Biochemist: The target is a protein with an AraC-type arabinose-binding/dimerisation domain, and the binder is a 66-residue helical minibinder.

Target: MPRLIASPTVVQAAGNKPKRIEEFVGRVNTQTEGVSVARMKSPPGWIEPGQRPDFEEITVVLQGTVRVHHEAGVLEVPAGQAVITAPGEWVKYETPDGAEYIAICLPAFSPDTVHRDETP

Starting binder: SLRRDEREVRRSLREMLAAVKAGDARRFGRAARRAVRAIERSPELAFYLGDMSYYAAMLRAKLRNQ

Predicted structure:
């Protein structure tokens, strides 16, 4: 039987500015450990500390652009495109002009597995 | 001073994490308020909160599912 997820749980993101996170599937909203699916609405100028997560992350950009810093350079991910980041990879996200995107983590996002840098 | 505020934020974070491990939402809330007050004095320390909003949501969800 299909299961309706009637509403997400809304949380605030790490980073320098308020960013709305709507978790539809994950450790909070559905007690799911294998995957998380969240919709992000990120303001212009948002940036968070870099991270070296234990999870794979897929980011699908719906509006605006997500800038992804990584050890070899910088990747711009505009609306209509997506990026996959592997477990153990260092990445740092920002949305200079704002963005709306879907983030999918495998296994589900957890503060215990994101391994953020201690400084921005 | 910024040094004193930073020590308070870091101490509060350790308390918040201990509260998460204990499943103690009231303890978490008290520590979070101390961190917020220090950040009001020194806003550049806000990044230390990181994913504490997510931990707060996890604690609330655990109580609803009990």
């Amino acid at each position: 039987m299909p299961r309706l997820i009637a509403s997400p749980t809304v949380v605030q993101a790490a980073g320098n500015k308020p960013k709305r996170i709507e978790e539809f599937v994950g450790r909070v909203n559905t007690q799911t450990e294998g995957v998380s699916v969240a919709r992000m609405k990120s303001p212009p100028g948002w940036i968070e500390p870099g991270q070296r997560p234990d999870f794979e992350e897929i980011t699908v950009v719906l509006q605006g652009t997500v800038r992804v810093h990584h050890e070899a350079g910088v990747l711009e991910v505009p609306a209509g495109q997506a990026v996959i980041t592997a477990p153990g990879e260092w990445v740092k996200y920002e949305t200079p002009d704002g963005a709306e995107y879907i983030a999918i983590c495998l296994p589900a996002f957890s503060p215990d597995t994101v391994h953020r840098d201690e400084t921005p | 001073s910024l040094r004193r505020d930073e020590r308070e934020v870091r101490r509060s974070l350790r308390e918040m994490l201990a509260a998460v491990k204990a499943g103690d939402a009231r303890r978490f809330g008290r520590a979070a308020r101390r961190a917020v007050r220090a950040i009001e004095r020194s806003p550049e320390l806000a990044f230390y909160l990181g994913d504490m909003s997510y931990y707060a949501a996890m604690l609330r969800a655990k109580l609803r599912n009990q």

Where do they meet?

Structural biologist: Mostly on target loops: Thr9 to Gln12, Arg27, Val28, Gln31, Phe109 to Asp112 and Arg116 to Pro120, plus Glu23 on a strand. The binder initially presents its third helix. All structures and binding effects here are computed, not measured.

Biochemist: Each trial alters the template, the best binder so far. First comes F47L/Y48E/M58Q. In helix 3, Phe47 rests on the target's Thr119 and Pro120, Tyr48 grazes Glu118, and Met58 covers Val28. Should this go into affinity maturation?

Structural biologist: No; it seems to undermine predicted binding severely. No reliable docking emerges. Glu48 might repel the target's Glu118, but the replacements cannot be judged separately.

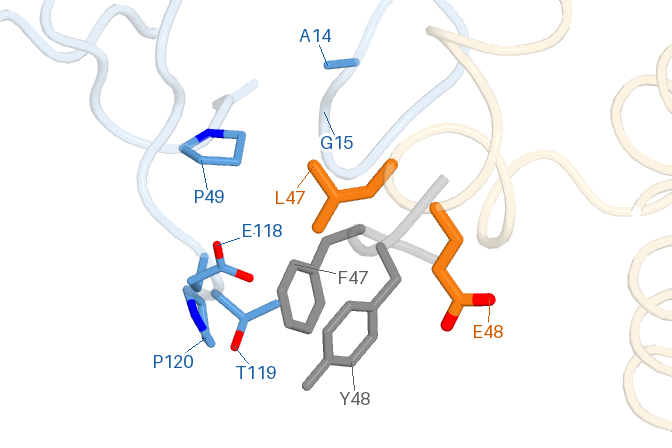
F47L and Y48E near the target's Glu118, Thr119 and Pro120, with old side chains gray, new ones orange and target residues blue. Each close-up shows one of several predicted models, with close polar atoms joined by dashes; a bond that most other predictions lack is treated as absent in the text.

Biochemist: Ala57, in helix 3, touches the target's Val28. Briefly: A57L and binding?

Structural biologist: It greatly improves predicted binding and becomes the template. Leu57 reaches both Val11 and Val28 on the target, probably covering greasy surface that alanine leaves exposed. Binder Glu6 also gains a hydrogen bond to the target's Thr119 backbone, while binder Ser53 loses its bond to Gln12.

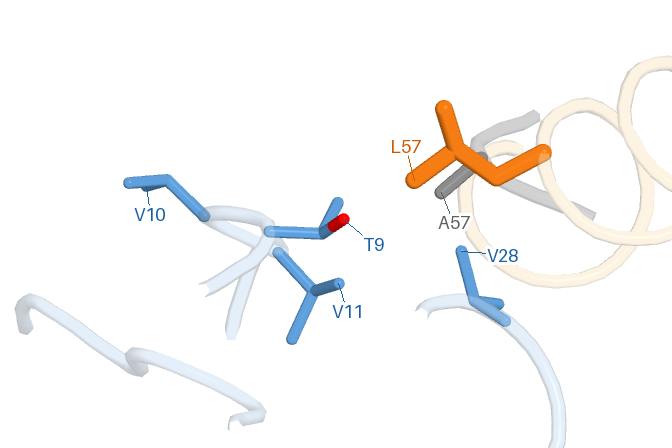
A57L beside the target's Val11 and Val28.

Biochemist: Next is L2V/Y54W/L57I. Leu2 brushes the target's Thr119 and Pro120, and Leu57 covers both valines. Tyr54, in helix 3, hydrogen-bonds to the target's Glu23 amid Val11, Arg27, Val28, Phe109 and Pro111. Is this an improvement over the template?

Structural biologist: No, it's predicted to be a big step backward, with no trustworthy binding mode. Tryptophan lacks tyrosine's hydroxyl and isoleucine branches close to the backbone, so either could spoil the fit.

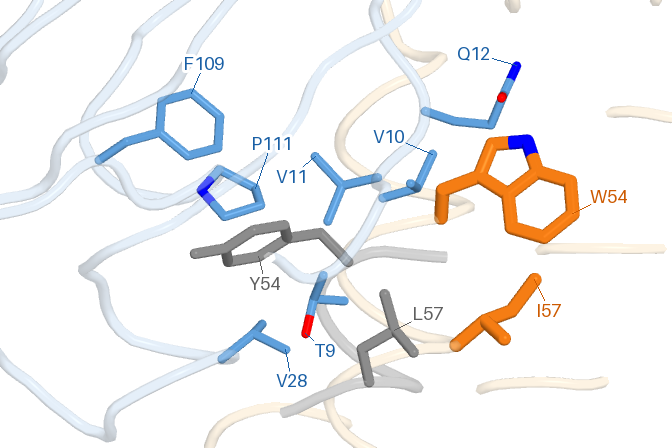
Y54W and L57I laid onto the template's pose, near the target's Val11, Val28 and Phe109.

Biochemist: Is the binder predicted to bind better or worse after L17E/Y54F/M58F? Leu17, in helix 1, lies against the target's Asp112, Tyr54 bonds to Glu23, and Met58 now leans on Arg27.

Structural biologist: Much worse, apparently; the prediction finds no dependable pose. Phe54 cannot make the hydroxyl bond, and Glu17 would bring negative charge to the target's Asp112. Both are plausible costs, though neither is isolated.

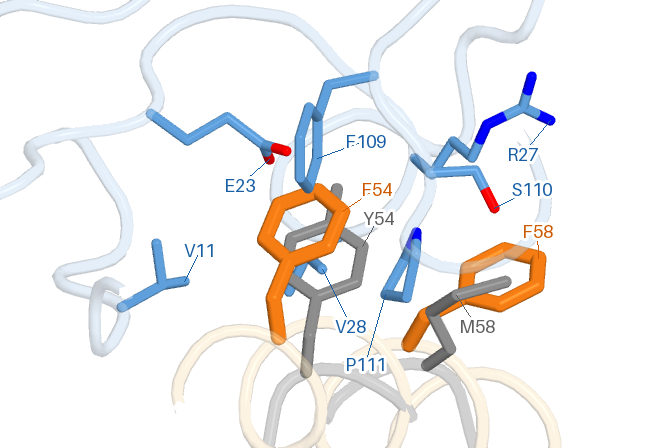
Y54F and M58F near the target's Glu23, Arg27 and Val28.

Biochemist: In A35F/E40R/F47E, the helix 2 residues Ala35 and Glu40 have no lasting target contact, while Phe47 now touches the target's Pro49 and Arg116. Is the variant expected to hold on as well as before?

Structural biologist: No, it is modelled to hold on far less well. Phe35 and Arg40 stay off the target, but the binder shifts. Glu47 bonds backbone to backbone with the target's Gly15, Tyr48 settles on Pro49, Thr119 and Pro120, and Glu6 loses its bond to the Thr119 backbone. That rearrangement may be the cost.

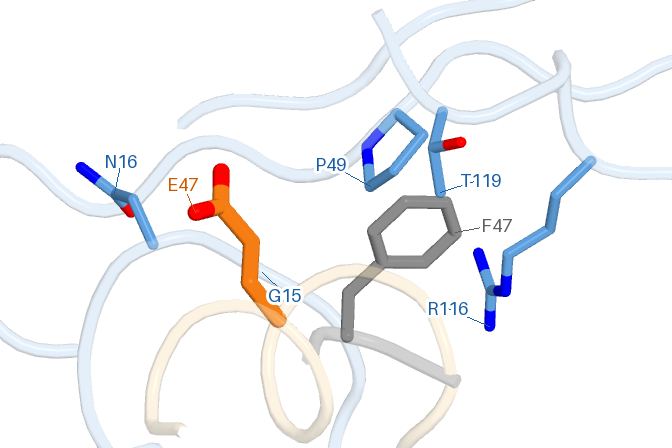
F47E near the target's Gly15, Pro49 and Arg116.

Biochemist: Is E6Y/L17N/E44D neutral for binding? Glu6, in helix 1, hydrogen-bonds to the target's Thr119 beside the like-charged Glu118. Leu17 meets Asp112, and Glu44, in a binder loop, skims Thr119.

Structural biologist: No, it's predicted to be detrimental. Tyr6 touches the target's Glu118 but leaves Thr119, and binder Arg10 loses Arg116 and Glu118. Asn17 gains a hydrogen bond to Asp112 and Asp44 grazes Pro120, which apparently cannot offset the looser hold on the target's tail.

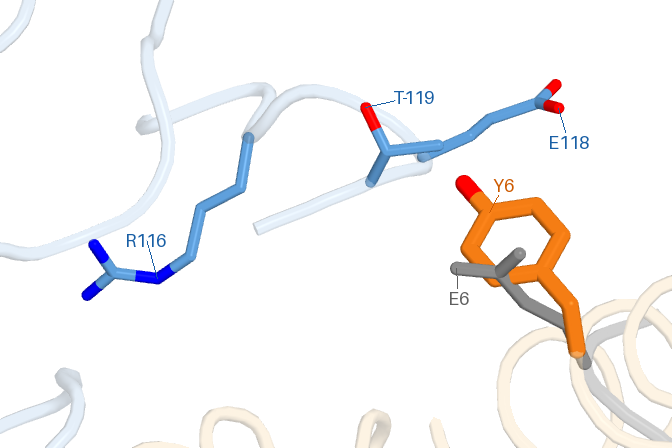
E6Y beside the target's Arg116, Glu118 and Thr119.

Biochemist: Should E6D/L17P/Y55K go into affinity maturation? Glu6 holds the target's Thr119 and Leu17 meets Asp112. Tyr55, in helix 3, lies on Pro111 and bonds to the Asp112 backbone.

Structural biologist: No; it seems to undermine predicted binding badly, leaving no credible docking. Proline could disrupt helix 1, aspartate shortens the reach, and lysine gives up a ring against the target's Pro111. Any could contribute.

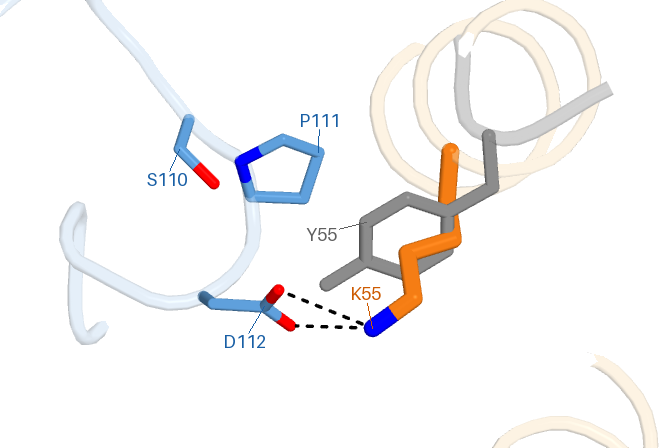
Y55K near the target's Pro111 and Asp112.

Biochemist: Phe47 sits against the target's Pro49 and Arg116. Briefly: F47Y and binding?

Structural biologist: It sharply impairs predicted binding. Tyr47 touches the target's Gly15, Asn16, Ile47, Glu48 and Pro49, hydrogen-bonds to Lys92, and makes the Gly15 backbone bond seen with Glu47. These contacts don't explain the loss, though a polar group here may favor a poorer placement.

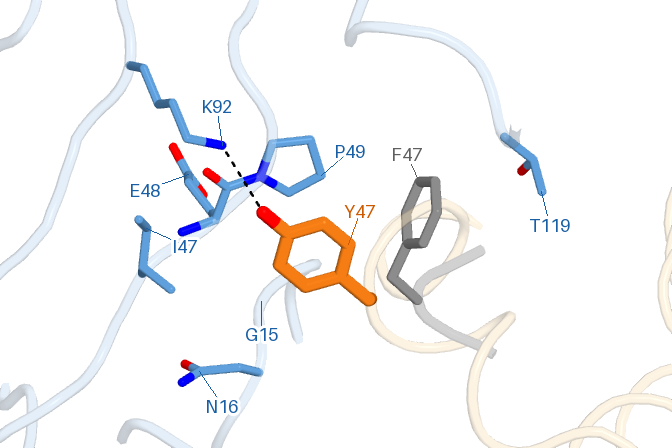
F47Y among the target's Gly15, Asn16, Pro49 and Lys92.

Biochemist: Is E15L/F47G/S53D an improvement over the template? Phe47 has those Pro49 and Arg116 contacts, while Glu15 in helix 1 and Ser53 in helix 3 have no regular partner.

Structural biologist: Yes, a predicted improvement, and all three replacements enter the template. Leu15 and Gly47 make no persistent contact, Asp53 just reaches the target's Gln12, and binder Arg10 loses its salt bridge to Glu118. The contacts don't explain the gain, and no single replacement can take credit, but a ring at 47 is evidently dispensable here.

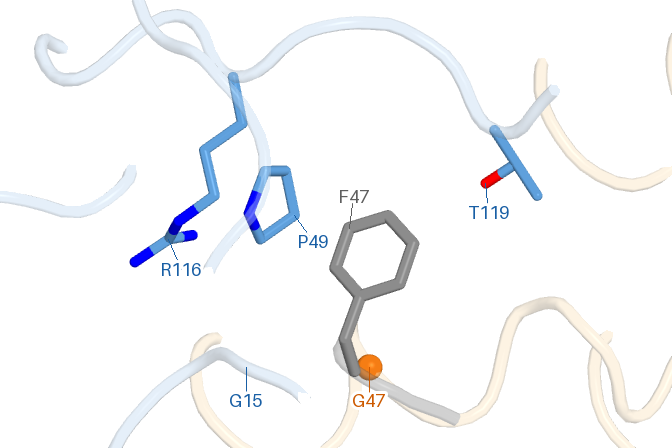
F47G near the target's Gly15, Pro49 and Arg116.

Biochemist: In this template Leu57 rests on the target's Val28. Would the binder be expected to bind better or worse after L57M?

Structural biologist: Neither; predicted binding is similar, so leucine stays. Met57 spreads over the target's Thr9, Val11 and Val28. Both side chains are long and hydrophobic, and methionine's flexibility may cancel the benefit of its reach.

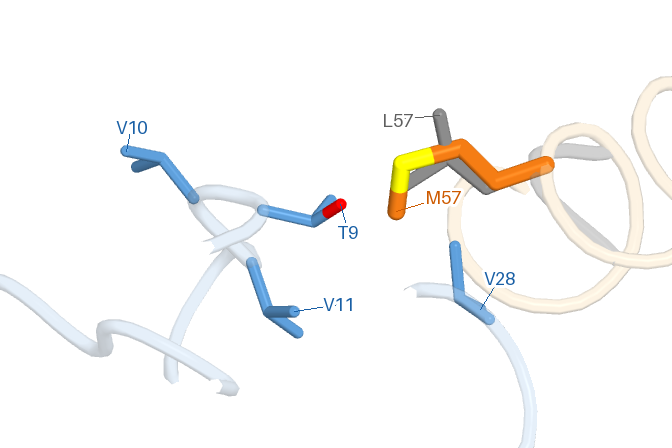
L57M beside the target's Thr9, Val11 and Val28.

Biochemist: Asp51, in helix 3, touches the target's Pro111 and forms a salt bridge with Arg116. Is D51F predicted to hold on as well as before?

Structural biologist: Yes, about as well in the model, and the template keeps aspartate. Phe51 lies against the target's Pro111, Val114 and Arg116, and the binder's Gly47 backbone gains a hydrogen bond to Arg116. These gains may make up for the salt bridge.

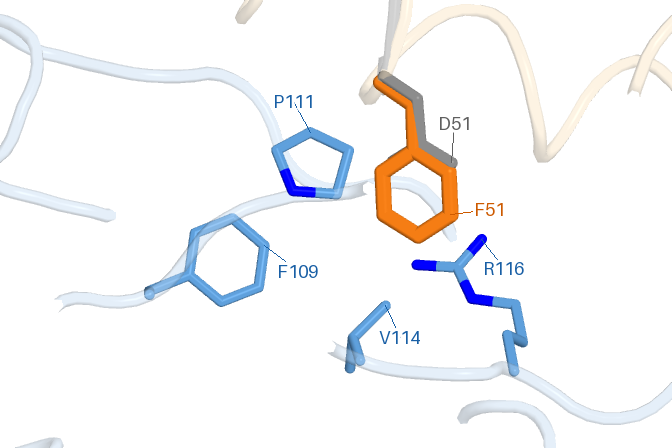
D51F against the target's Pro111, Val114 and Arg116.

Biochemist: Is E6D/D51A/L57V neutral for binding? Glu6 bonds to the target's Thr119, Asp51 pairs with Arg116, and Leu57 covers Val28.

Structural biologist: No, it's predicted to be highly detrimental, and no convincing complex forms. Each replacement shortens a contacting side chain, so the binder may fall short in several places at once.

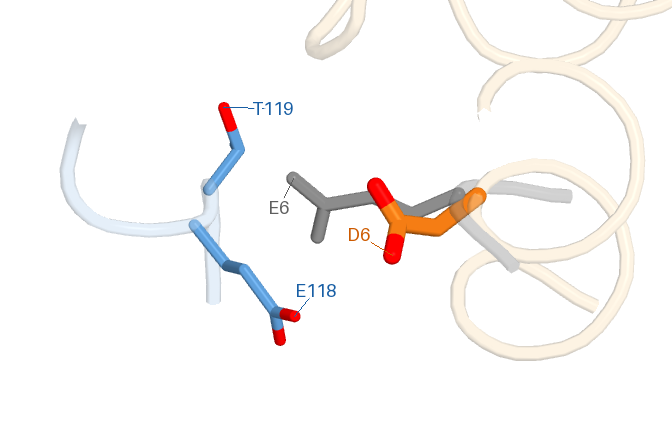
E6D beside the target's Glu118 and Thr119.

Biochemist: Should D51A/D53N/Y54W go into affinity maturation? Asp51 pairs with the target's Arg116, Asp53 brushes Gln12, and Tyr54 bonds to Glu23 among hydrophobic neighbors.

Structural biologist: No; it seems to weaken predicted binding greatly. Ala51 keeps only the target's Pro111, and Asn53 still brushes Gln12. Trp54 retains the hydrophobic neighbors but trades Glu23 and Arg27 for a bond to the Gln12 backbone. Binder Glu6 loses its Thr119 bonds, although Arg10 regains its salt bridge. The lost polar anchors probably matter together.

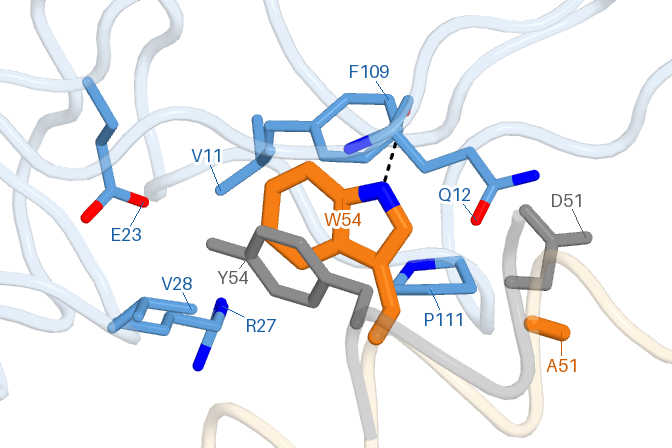
Y54W and D51A near the target's Gln12, Glu23 and Pro111.

Biochemist: Leu45, in a binder loop, touches the target's Thr119, Tyr54 bonds to Glu23, and Asn65, ending helix 3, bonds to Gln31. Briefly: L45I/Y54E/N65G and binding?

Structural biologist: It severely impairs predicted binding, and the binder finds no settled position. Glu54 would put charge into a largely hydrophobic site near the target's Glu23, while Gly65 forfeits a side-chain bond. Their shares are unresolved.

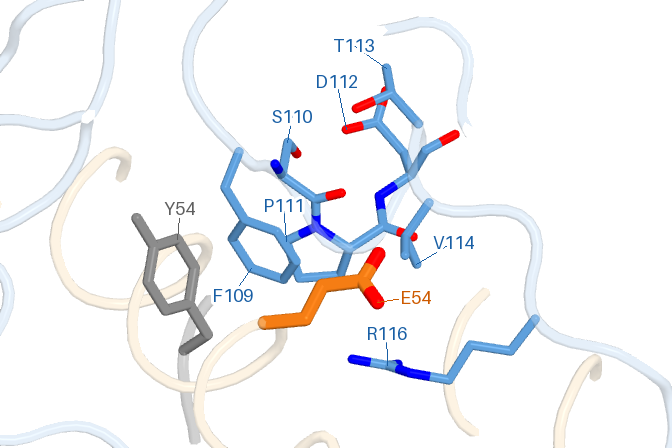
Y54E laid onto the template's pose, near the target's Phe109, Pro111 and Arg116.

Biochemist: Arg10, in helix 1, bonds to the target's Arg116 backbone and lies along Glu118. Is R10L an improvement over the template?

Structural biologist: No, it's a large predicted step backward, without a reliable pose. Leucine's side chain cannot donate that hydrogen bond. Arginine's positive charge may also ease the closeness of binder Glu6 to the target's Glu118.

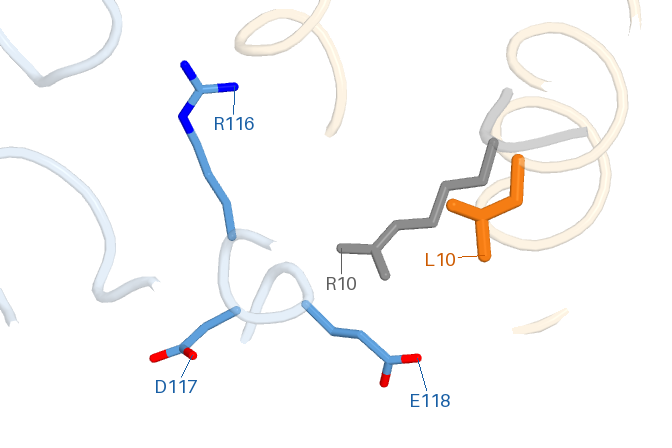
R10L laid onto the template's pose, beside the target's Arg116, Asp117 and Glu118.

Biochemist: Is the binder predicted to bind better or worse after D51P, which replaces the aspartate touching the target's Pro111 and Arg116?

Structural biologist: Far worse, the prediction suggests. Pro51 keeps the target's Pro111 but loses Arg116, and binder Glu6 lets go of Thr119. Unlike phenylalanine, proline offers nothing in exchange for the salt bridge, and it may distort helix 3.

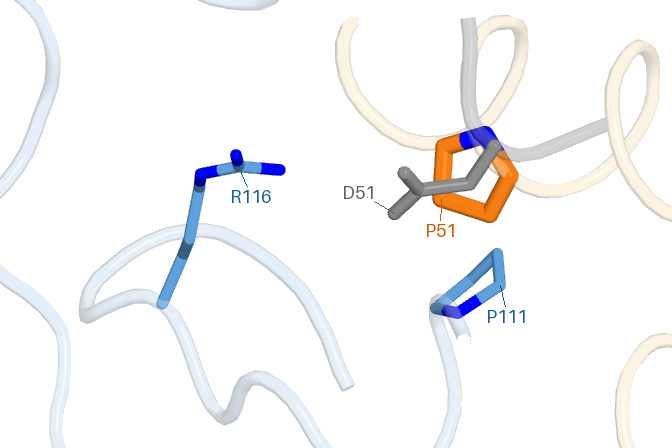
D51P beside the target's Pro111 and Arg116.

Biochemist: Tyr54 bonds to the target's Glu23, with Val11, Val28, Phe109 and Pro111 around its ring. Is Y54D modelled to hold on as well as before?

Structural biologist: No, it is expected to hold on far less well, and no believable docking remains. This replacement isolates the position: a short acid probably leaves the hydrophobic site unfilled and repels the target's Glu23.

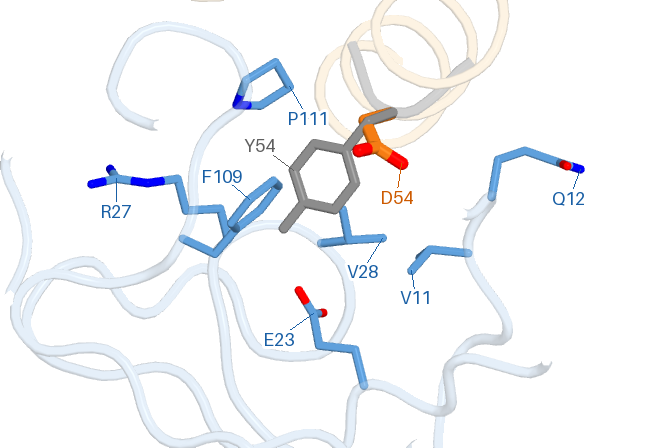
Y54D among the target's Val11, Glu23, Val28, Phe109 and Pro111.

Biochemist: Tyr48, in helix 3, only grazes the target's Thr119. Is Y48M neutral for binding?

Structural biologist: No, it's strongly detrimental in the prediction. Met48 has no lasting target contact, and binder Arg10 loses the target's Arg116 and Glu118. Tyrosine's faint direct contact hardly explains this, so the ring may support the surrounding interface indirectly.

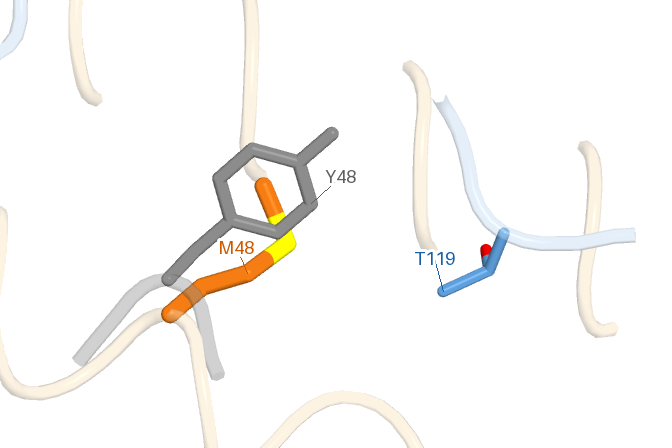
Y48M near the target's Thr119.

Biochemist: Which design comes out best overall?

Structural biologist: The one combining A57L with E15L/F47G/S53D. It is predicted to bind far better than the start, with a confidently modelled interface.

Final binder: SLRRDEREVRRSLRLMLAAVKAGDARRFGRAARRAVRAIERSPELAGYLGDMDYYALMLRAKLRNQ

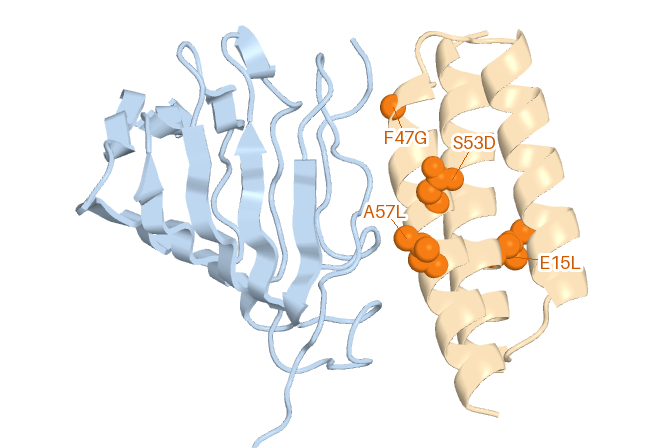
The final complex, with the target pale blue, the binder pale orange and side chains that differ from the start as orange spheres.

Biochemist: So what does this target want from a binder?

Structural biologist: The predictions favor Tyr54 at the center of helix 3, its ring among the target's hydrophobic residues and its hydroxyl on Glu23. Position 57 suits a long hydrophobic side chain, leucine or methionine, over the target's Val28. Position 51 needs to engage the target's Pro111 and Arg116, through either aspartate or phenylalanine.

They also favor binder Arg10 and Glu6 hydrogen-bonding to the target's tail at Arg116 and Thr119, with Tyr48 retained. Binder Tyr55 on Pro111 and Asn65 on Gln31 extend the interface, though neither is tested alone, and position 47 can be as small as glycine.

The predictions argue against acids at 54, proline at 51, leucine at 10, methionine at 48 and tyrosine at 47. Other rings at 54, beta-branched residues at 57 and aspartate at 6 also fare poorly, but appear only alongside other replacements.